The target is a DUF2267 domain-containing protein from Streptomycetaceae.

Target sequence: MRYEEMTGLVQARAQLPDRQSAERAVRATLETLAERIPDGLADHMAAQLPHEAAEPLRRVAASHEGSPEERAYRRDHGERFDLTGFAGRIAWRTEHTEEEALREAAAFFEVLDSAVDPELMEKLYGVLPNDIRELLPESRAEQSAPPE

Starting binder sequence: MRRRREREIEEAEREMRRVTRQFRPYREARLALARELGIDPARAASADDAVDQLYRATLRPLFRRWKRLRRQ

The two are predicted to dock like this:
């Protein structure tokens, strides 16, 4: 999937007013996702995405801060935060409300599901906590997940 | 049926906006402090305090409802 196609689909699904808003939502969601997941999964995802979408994933992986132990933990497990933390980070990066951020993230994950291999989406589902999994497309992820 | 579903979706969105609006002054004050301390504002939205826990507990069920309504 090309980047312009990705941002156009997100714009339509999230009902965003222009292409720039959709690009901000896509980049903010990818940066936030890269913070939450292991670097290896972020690298795997970046390999399946257009260059412009892959860049935020790789930038976050390259810029972990803290002690050597803290950086190693984030590399292997990501930073620990929940759904409202996810939404808050996107909202801050986009200057949208957290309600808008949740809707934009949900739209992004619908588009991501059509852009990457199903095995990658299954890995993503496996590493995310139950509340963040609610952002993922329910047609596939909900049916394979245990109920909360 | 389409108009009924759209009204229910809008209602769920309104409920989410109401909750985020109620908590916004607290969360924005925390972000302002992060900015003063030189902490990346994009990372300041993560917290373990009791107000954020209450916000999570309130917002999450509304988002789940919104997601379910969109499937129908």
């Amino acid at each position: 999937m090309r980047y312009e196609e990705m941002t156009g689909l997100v714009q339509a699904r999230a009902q965003l007013p222009d292409r720039q808003s959709a690009e901000r939502a896509v980049r903010a969601t990818l940066e936030t996702l890269a913070e939450r997941i292991p670097d290896g999964l972020a690298d795997h995802m970046a390999a399946q995405l257009p260059h412009e979408a892959a860049e935020p994933l790789r930038r976050v992986a390259a810029s972990h801060e803290g002690s050597p132990e803290e950086r190693a933990y984030r590399r292997d497990h990501g930073e620990r935060f929940d759904l409202t933390g996810f939404a808050g980070r996107i909202a801050w990066r986009t200057e949208h409300t957290e309600e808008e951020a949740l809707r934009e993230a949900a739209a992004f994950f619908e588009v991501l599901d059509s852009a990457v291999d199903p095995e990658l989406m299954e890995k993503l589902y496996g590493v995310l906590p139950n509340d963040i999994r609610e952002l993922l497309p329910e047609s596939r992820a909900e049916q394979s997940a245990p109920p909360e | 049926m389409r108009r009924r579903r759209e009204r229910e979706i809008e209602e769920a969105e309104r409920e989410m906006r109401r909750v985020t609006r109620q908590f916004r002054p607290y969360r924005e004050a925390r972000l302002a402090l992060a900015r003063e301390l030189g902490i990346d504002p994009a990372r300041a939205a993560s917290a373990d305090d009791a107000v954020d826990q209450l916000y999570r507990a309130t917002l999450r069920p509304l988002f789940r409802r919104w997601k379910r309504l969109r499937r129908q």

All structures and binding effects described here come from computational prediction, not from measurement.

## Step 1: Arg43 to histidine

Histidine goes in place of Arg43, which sits in the binder's second helix near the like-charged Arg74 of the target. Scored against the incumbent, here the starting design, the variant is predicted to bind worse. It has no reliable pose. Removing a repulsion might be expected to help, so the contacts do not explain this result.

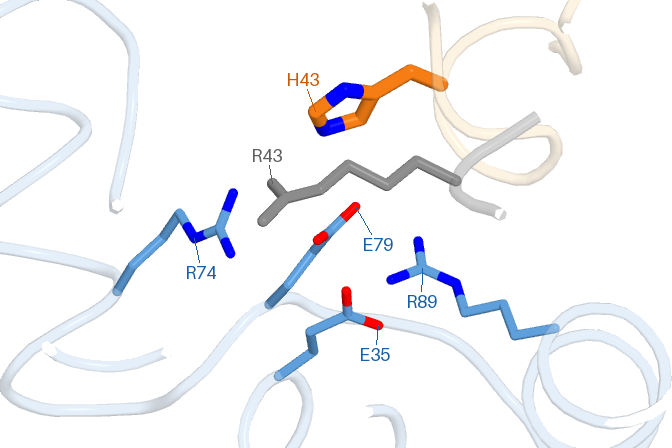
Histidine (orange) in place of Arg43 (gray), laid onto the earlier design's pose, with target residues Glu35, Arg74, Glu79 and Arg89 in blue. The close-ups each come from a single predicted structure, whose polar contacts are dashed; the discussion ignores those that don't recur across predictions.

## Step 2: Tyr55 to histidine

In the binder's third helix, Tyr55 lies against the target's Thr84 and Glu98 and hydrogen-bonds to the latter. With histidine in its place, the modelled complex appears less stable than the incumbent. The binder cannot be placed with confidence. The smaller ring probably covers less surface and falls short of the glutamate.

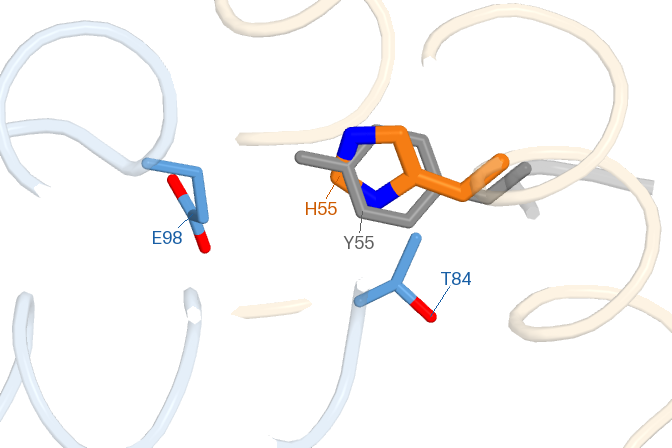
Histidine in place of Tyr55, with target Thr84 and Glu98.

## Step 3: Phe63 to tryptophan

Tryptophan replaces the binder's Phe63, which nestles among target Leu83, Leu102, Glu134 and Leu135. The variant is predicted to perform worse than the incumbent, and its pose is uncertain. This leucine-rich site suits a nonpolar ring, but the larger indole may not fit.

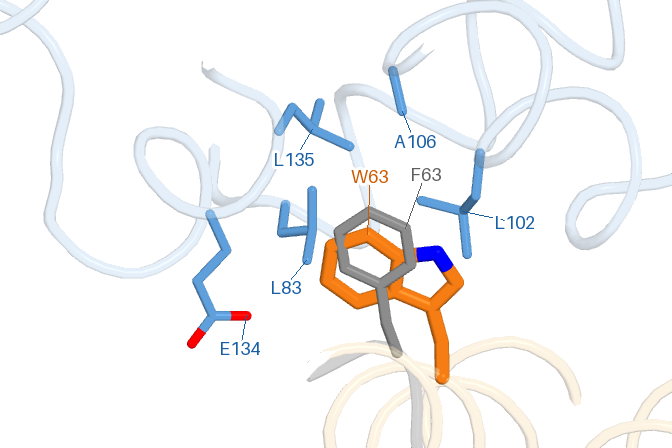
Tryptophan in place of Phe63, with target Leu83, Leu102, Ala106, Glu134 and Leu135.

## Step 4: Leu59 to tryptophan

One turn earlier in the same binder helix, Leu59 rests on target Thr84 and Leu102. With tryptophan in its place, computed binding is judged worse than the incumbent's. No dependable arrangement emerges, perhaps because a rigid aromatic ring crowds a space that leucine already fills.

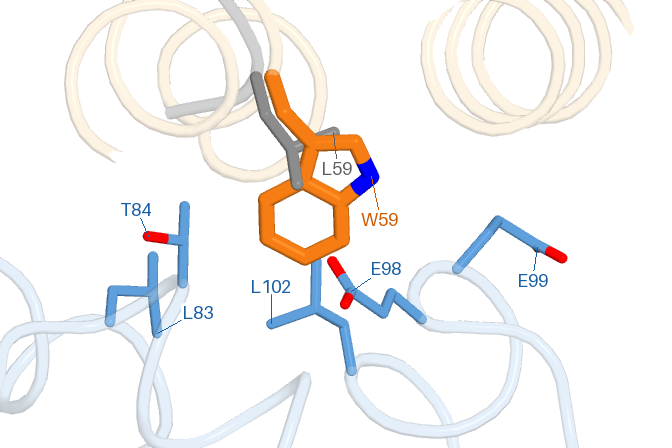
Tryptophan in place of Leu59, laid onto the earlier design's pose, with target Leu83, Thr84, Glu98, Glu99 and Leu102.

## Step 5: Thr20 to tyrosine

Thr20, in the binder's first helix, touches target Glu98 and Glu99. Carrying tyrosine there, the complex is predicted to be less stable than the incumbent. The model does not settle on a pose. Threonine's compact shape may match this spot, with tyrosine too long to fit.

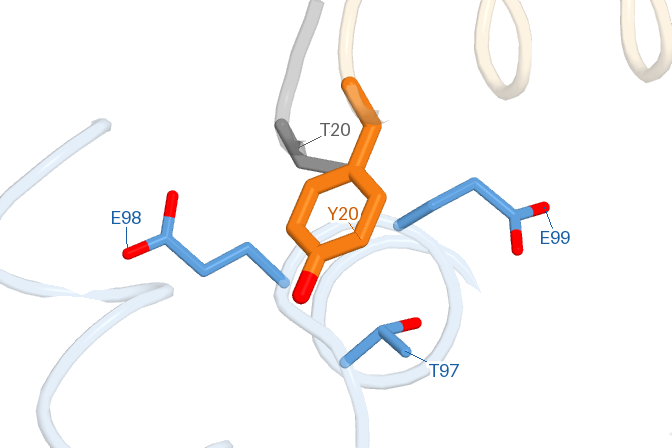
Tyrosine in place of Thr20, with target Thr97, Glu98 and Glu99.

## Step 6: Arg17 to isoleucine

Isoleucine takes the place of the binder's Arg17, which lies along target Glu99. In the prediction, the variant performs worse than the incumbent and lacks a trustworthy pose. Although the arginine forms no salt bridge, its reach and positive charge plausibly suit this acidic patch better than a short hydrocarbon.

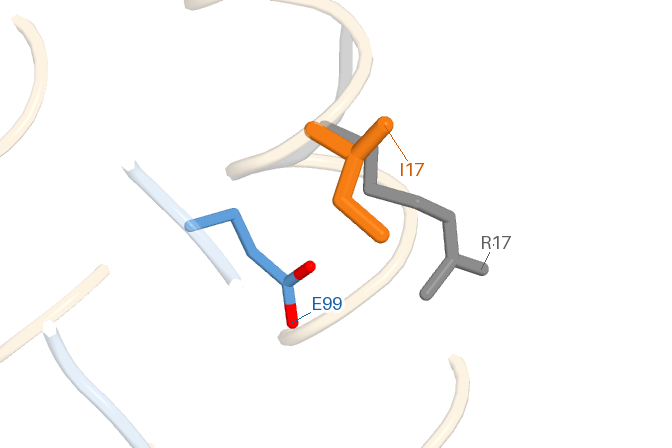
Isoleucine in place of Arg17, laid onto the earlier design's pose, with target Glu99.

## Step 7: Arg56 to serine

Arg56, in the binder's third helix, contacts target Asp82 and Thr84 and forms a salt bridge with the aspartate. With serine in its place, predicted binding is far better, and the variant becomes the incumbent.

Serine only grazes those residues, while the binder's Phe63 gains contact with target Ala106. Removing the bulky arginine may let the helix seat better. Exposed salt bridges often contribute little, because water competes for both charges.

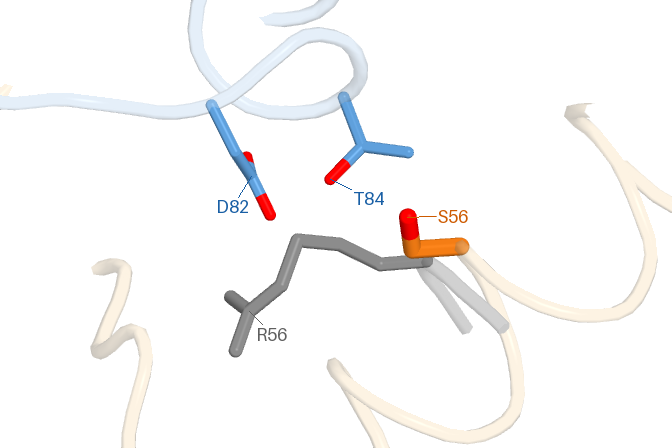
Serine in place of Arg56, with target Asp82 and Thr84.

## Step 8: Phe23 to isoleucine

Isoleucine goes in place of Phe23, a residue of the binder's first helix with no lasting target contact. The modelled complex appears far more stable than the incumbent, so this substitution is carried forward alongside Ser56.

Isoleucine makes no steady contact either, but other binder residues change theirs. Arg24 gains a salt bridge to target Glu98, Ala42 meets target Trp92, and Ser56 settles onto target Thr84, while Tyr55 loses its hydrogen bond to Glu98. The effect is probably indirect, through the way the binder's helices pack together.

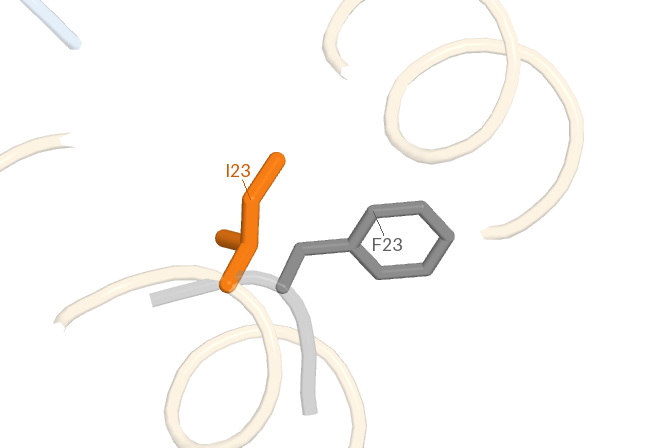
Isoleucine in place of Phe23, with no target residue close enough to draw.

## Step 9: Leu59 to phenylalanine

Phenylalanine replaces the binder's Leu59, which sits against target Thr84 and Leu102. The variant is predicted to perform far worse than the incumbent, and no convincing pose is found. Both aromatics tried here lose ground, suggesting that the site needs leucine's size and branched shape as well as its hydrophobicity.

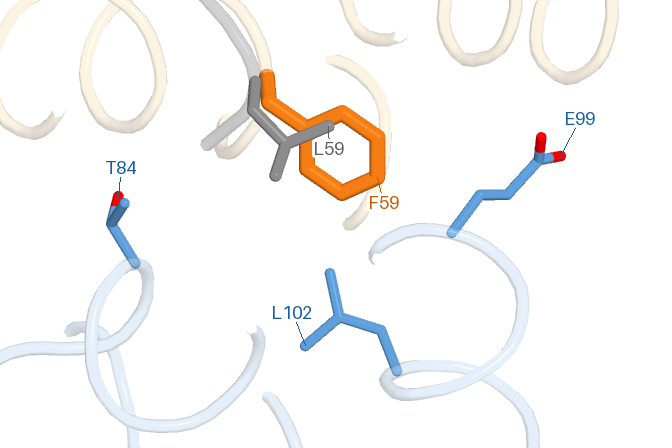
Phenylalanine in place of Leu59, with target Thr84, Glu99 and Leu102.

## Step 10: Ile39 to methionine

Ile39 lies in a binder loop and has no persistent contact with the target. With methionine in its place, computed binding is judged about equivalent, and the incumbent stays. Methionine also stays off the interface, and a new salt bridge from the binder's Arg43 to target Glu79 brings no evident gain. This loop position seems to tolerate another nonpolar side chain.

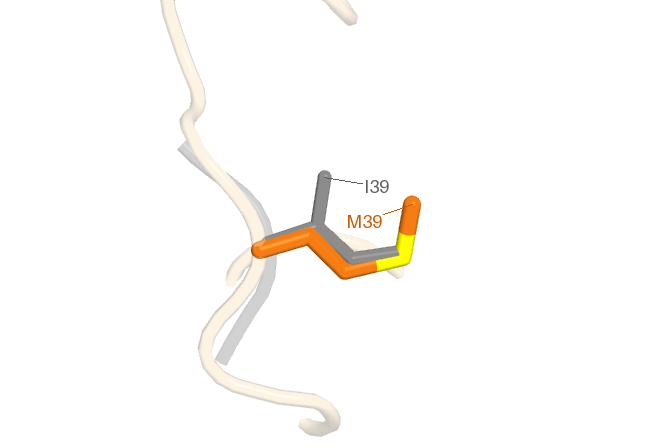
Methionine in place of Ile39, with no target residue near enough to show.

## Step 11: Ala42 to proline

The binder's Ala42 touches target Arg89 and Trp92, and its backbone hydrogen-bonds to the arginine. Carrying proline there, the modelled complex appears about as stable as the incumbent, which is retained. All these contacts survive. Proline is often accepted at the start of a helix, as here, and it keeps the carbonyl that presumably receives the hydrogen bond.

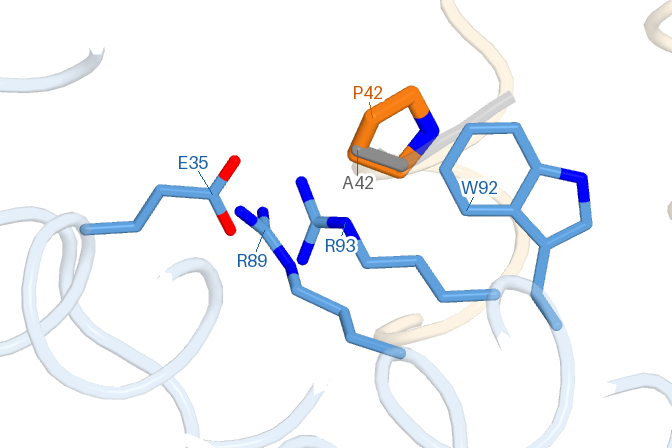
Proline in place of Ala42, with target Glu35, Arg89, Trp92 and Arg93.

## Step 12: Thr20 to glycine

Glycine takes the place of the binder's Thr20, still in contact with target Glu98 and Glu99. The variant is predicted to perform far worse than the incumbent, and its placement is unresolved. Glycine removes the packing surface and tends to loosen a helix. Together with the tyrosine result, this suggests a need for a side chain of modest size.

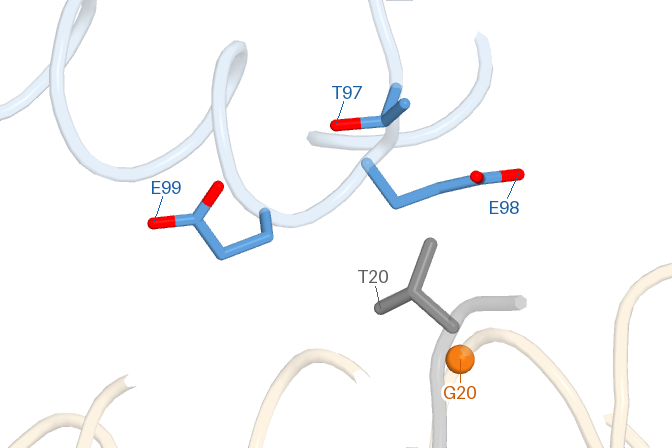
Glycine in place of Thr20, with target Thr97, Glu98 and Glu99.

## Step 13: Ala45 to aspartate

Ala45, in the binder's second helix, fits against target Arg89 and Trp92. With aspartate in its place, predicted binding is far worse than the incumbent's, and no reliable pose remains. Despite the nearby arginine, a carboxylate probably costs too much to strip of water and squeeze into a space suited to a methyl group.

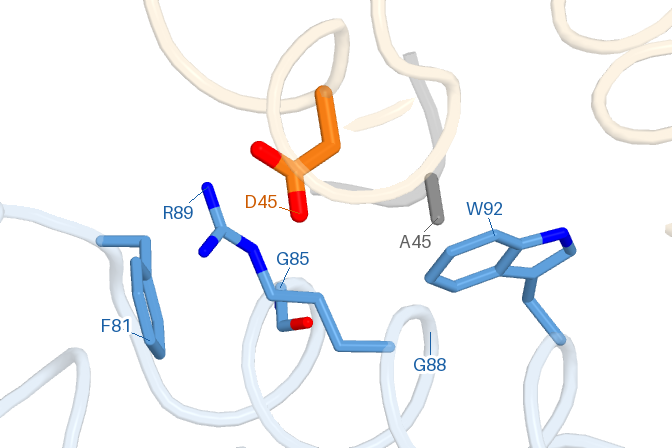
Aspartate in place of Ala45, laid onto the earlier design's pose, with target Phe81, Gly85, Gly88, Arg89 and Trp92.

## Step 14: Arg43 to asparagine

Asparagine replaces the binder's Arg43, which now only brushes target Glu79 and Arg89. The complex is predicted to be far less stable than the incumbent, and the pose is uncertain. Such light contacts do not account for the loss. Histidine and asparagine both give up arginine's length, full charge and strong helix preference, any of which could matter.

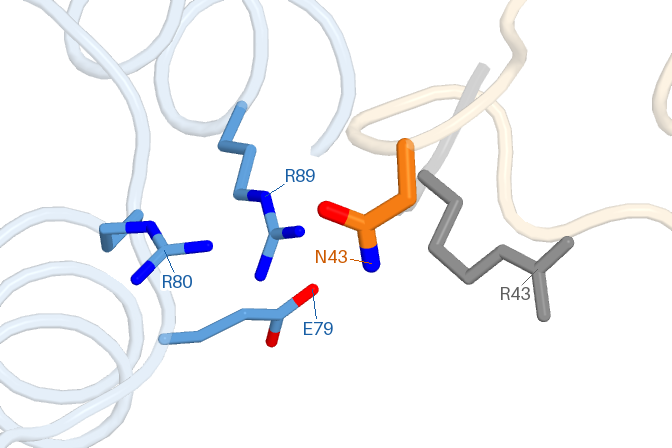
Asparagine in place of Arg43, laid onto the earlier design's pose, with target Glu79, Arg80 and Arg89.

## Step 15: Leu31 to valine

Leu31, in the binder's first helix, leans on target Trp92. With valine in its place, the variant performs far worse than the incumbent in the prediction. Valine hardly reaches the tryptophan, and the salt bridge from binder Arg24 to target Glu98 disappears. The shorter side chain likely weakens a hydrophobic contact that helps position the helix.

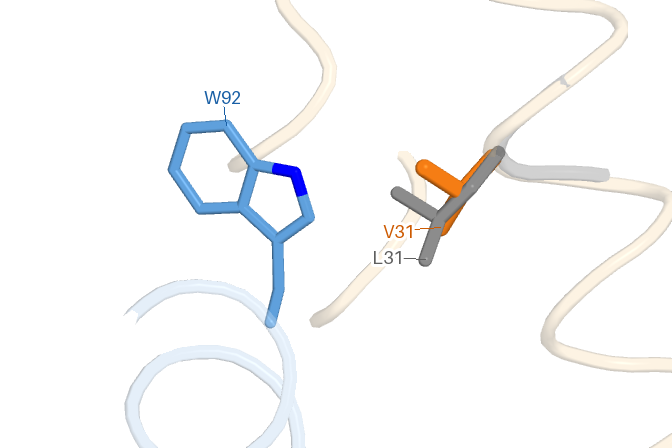
Valine in place of Leu31, with target Trp92.

## Step 16: Glu13 to lysine

Lysine goes in place of the binder's Glu13, which touches target Arg103. Computed binding is judged about equivalent, so the incumbent is kept. Lysine preserves that contact and hydrogen-bonds to target Gln15, while the binder's Arg70 gains a salt bridge to target Glu110. However, binder Lys13 and Arg17 both lie near the like-charged Arg103, so gains and repulsions may cancel.

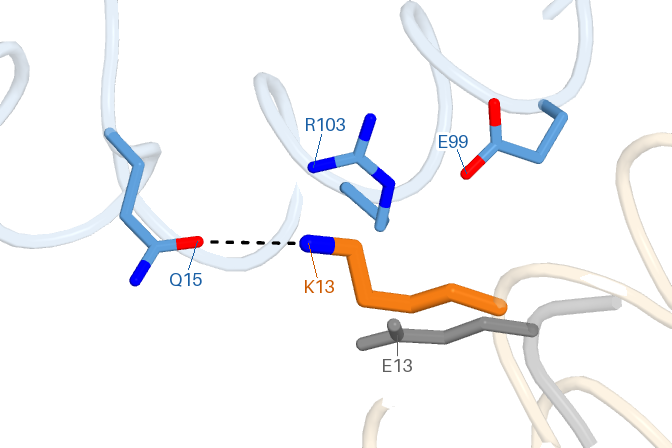
Lysine in place of Glu13, with target Gln15, Glu99 and Arg103.

## Step 17: Asp52 to glutamine

The binder's Asp52 makes only glancing contact with target Thr84. Carrying glutamine there, the modelled complex appears far less stable than the incumbent. Glutamine packs against the threonine, but binder Arg24 loses its salt bridge to target Glu98. The longer side chain may nudge the binder out of register, or the lost charge may matter.

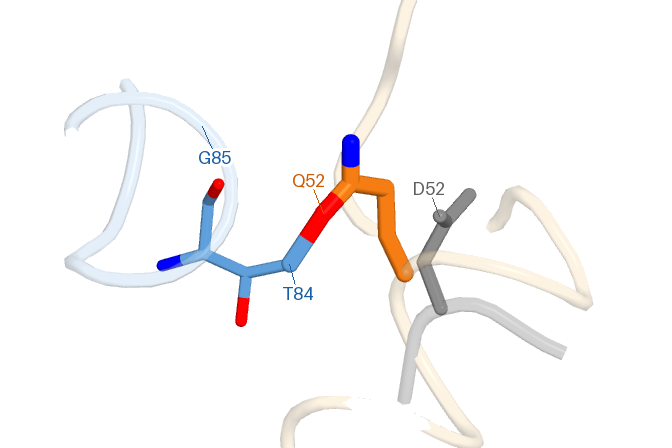
Glutamine in place of Asp52, with target Thr84 and Gly85.

## The resulting design

The best design overall carries serine in place of Arg56 and isoleucine in place of Phe23. It is predicted to bind far better than the start, with a confidently modelled interface.

Final binder sequence: MRRRREREIEEAEREMRRVTRQIRPYREARLALARELGIDPARAASADDAVDQLYSATLRPLFRRWKRLRRQ

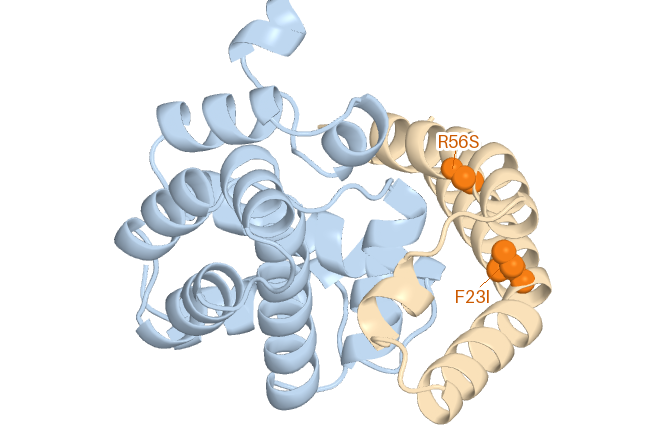
The whole final complex, with the target pale blue, the binder pale orange and the side chains that differ from the start as orange spheres.

## What this target wants from a binder

The predictions favor closely fitted nonpolar side chains. Binder Leu59 and Phe63 cover the patch around target Leu102, while Leu31 and the small Ala45 meet target Trp92, where position 42 accepts alanine or proline. Binder Tyr55 spans target Thr84 and Glu98, and nearby a small serine is preferred to arginine at 56.

Beside target Glu98 and Glu99, the models favor a compact threonine at binder position 20 and arginine at 17. Binder Arg24 and Arg27 pair with target Glu98, and Arg64 and Arg71 with target Glu134 and Glu138, though these arginines are never varied. Binder residues with little or no direct contact also count: the predictions favor Ile23, Arg43 and Asp52.

On the binder, they argue against larger rings at 59 and 63, histidine at 55, tyrosine or glycine at 20, shortening Leu31, and a negative charge at 45. An added contact or salt bridge does not by itself improve predicted binding, which seems to depend more on how well the helices seat together on the target.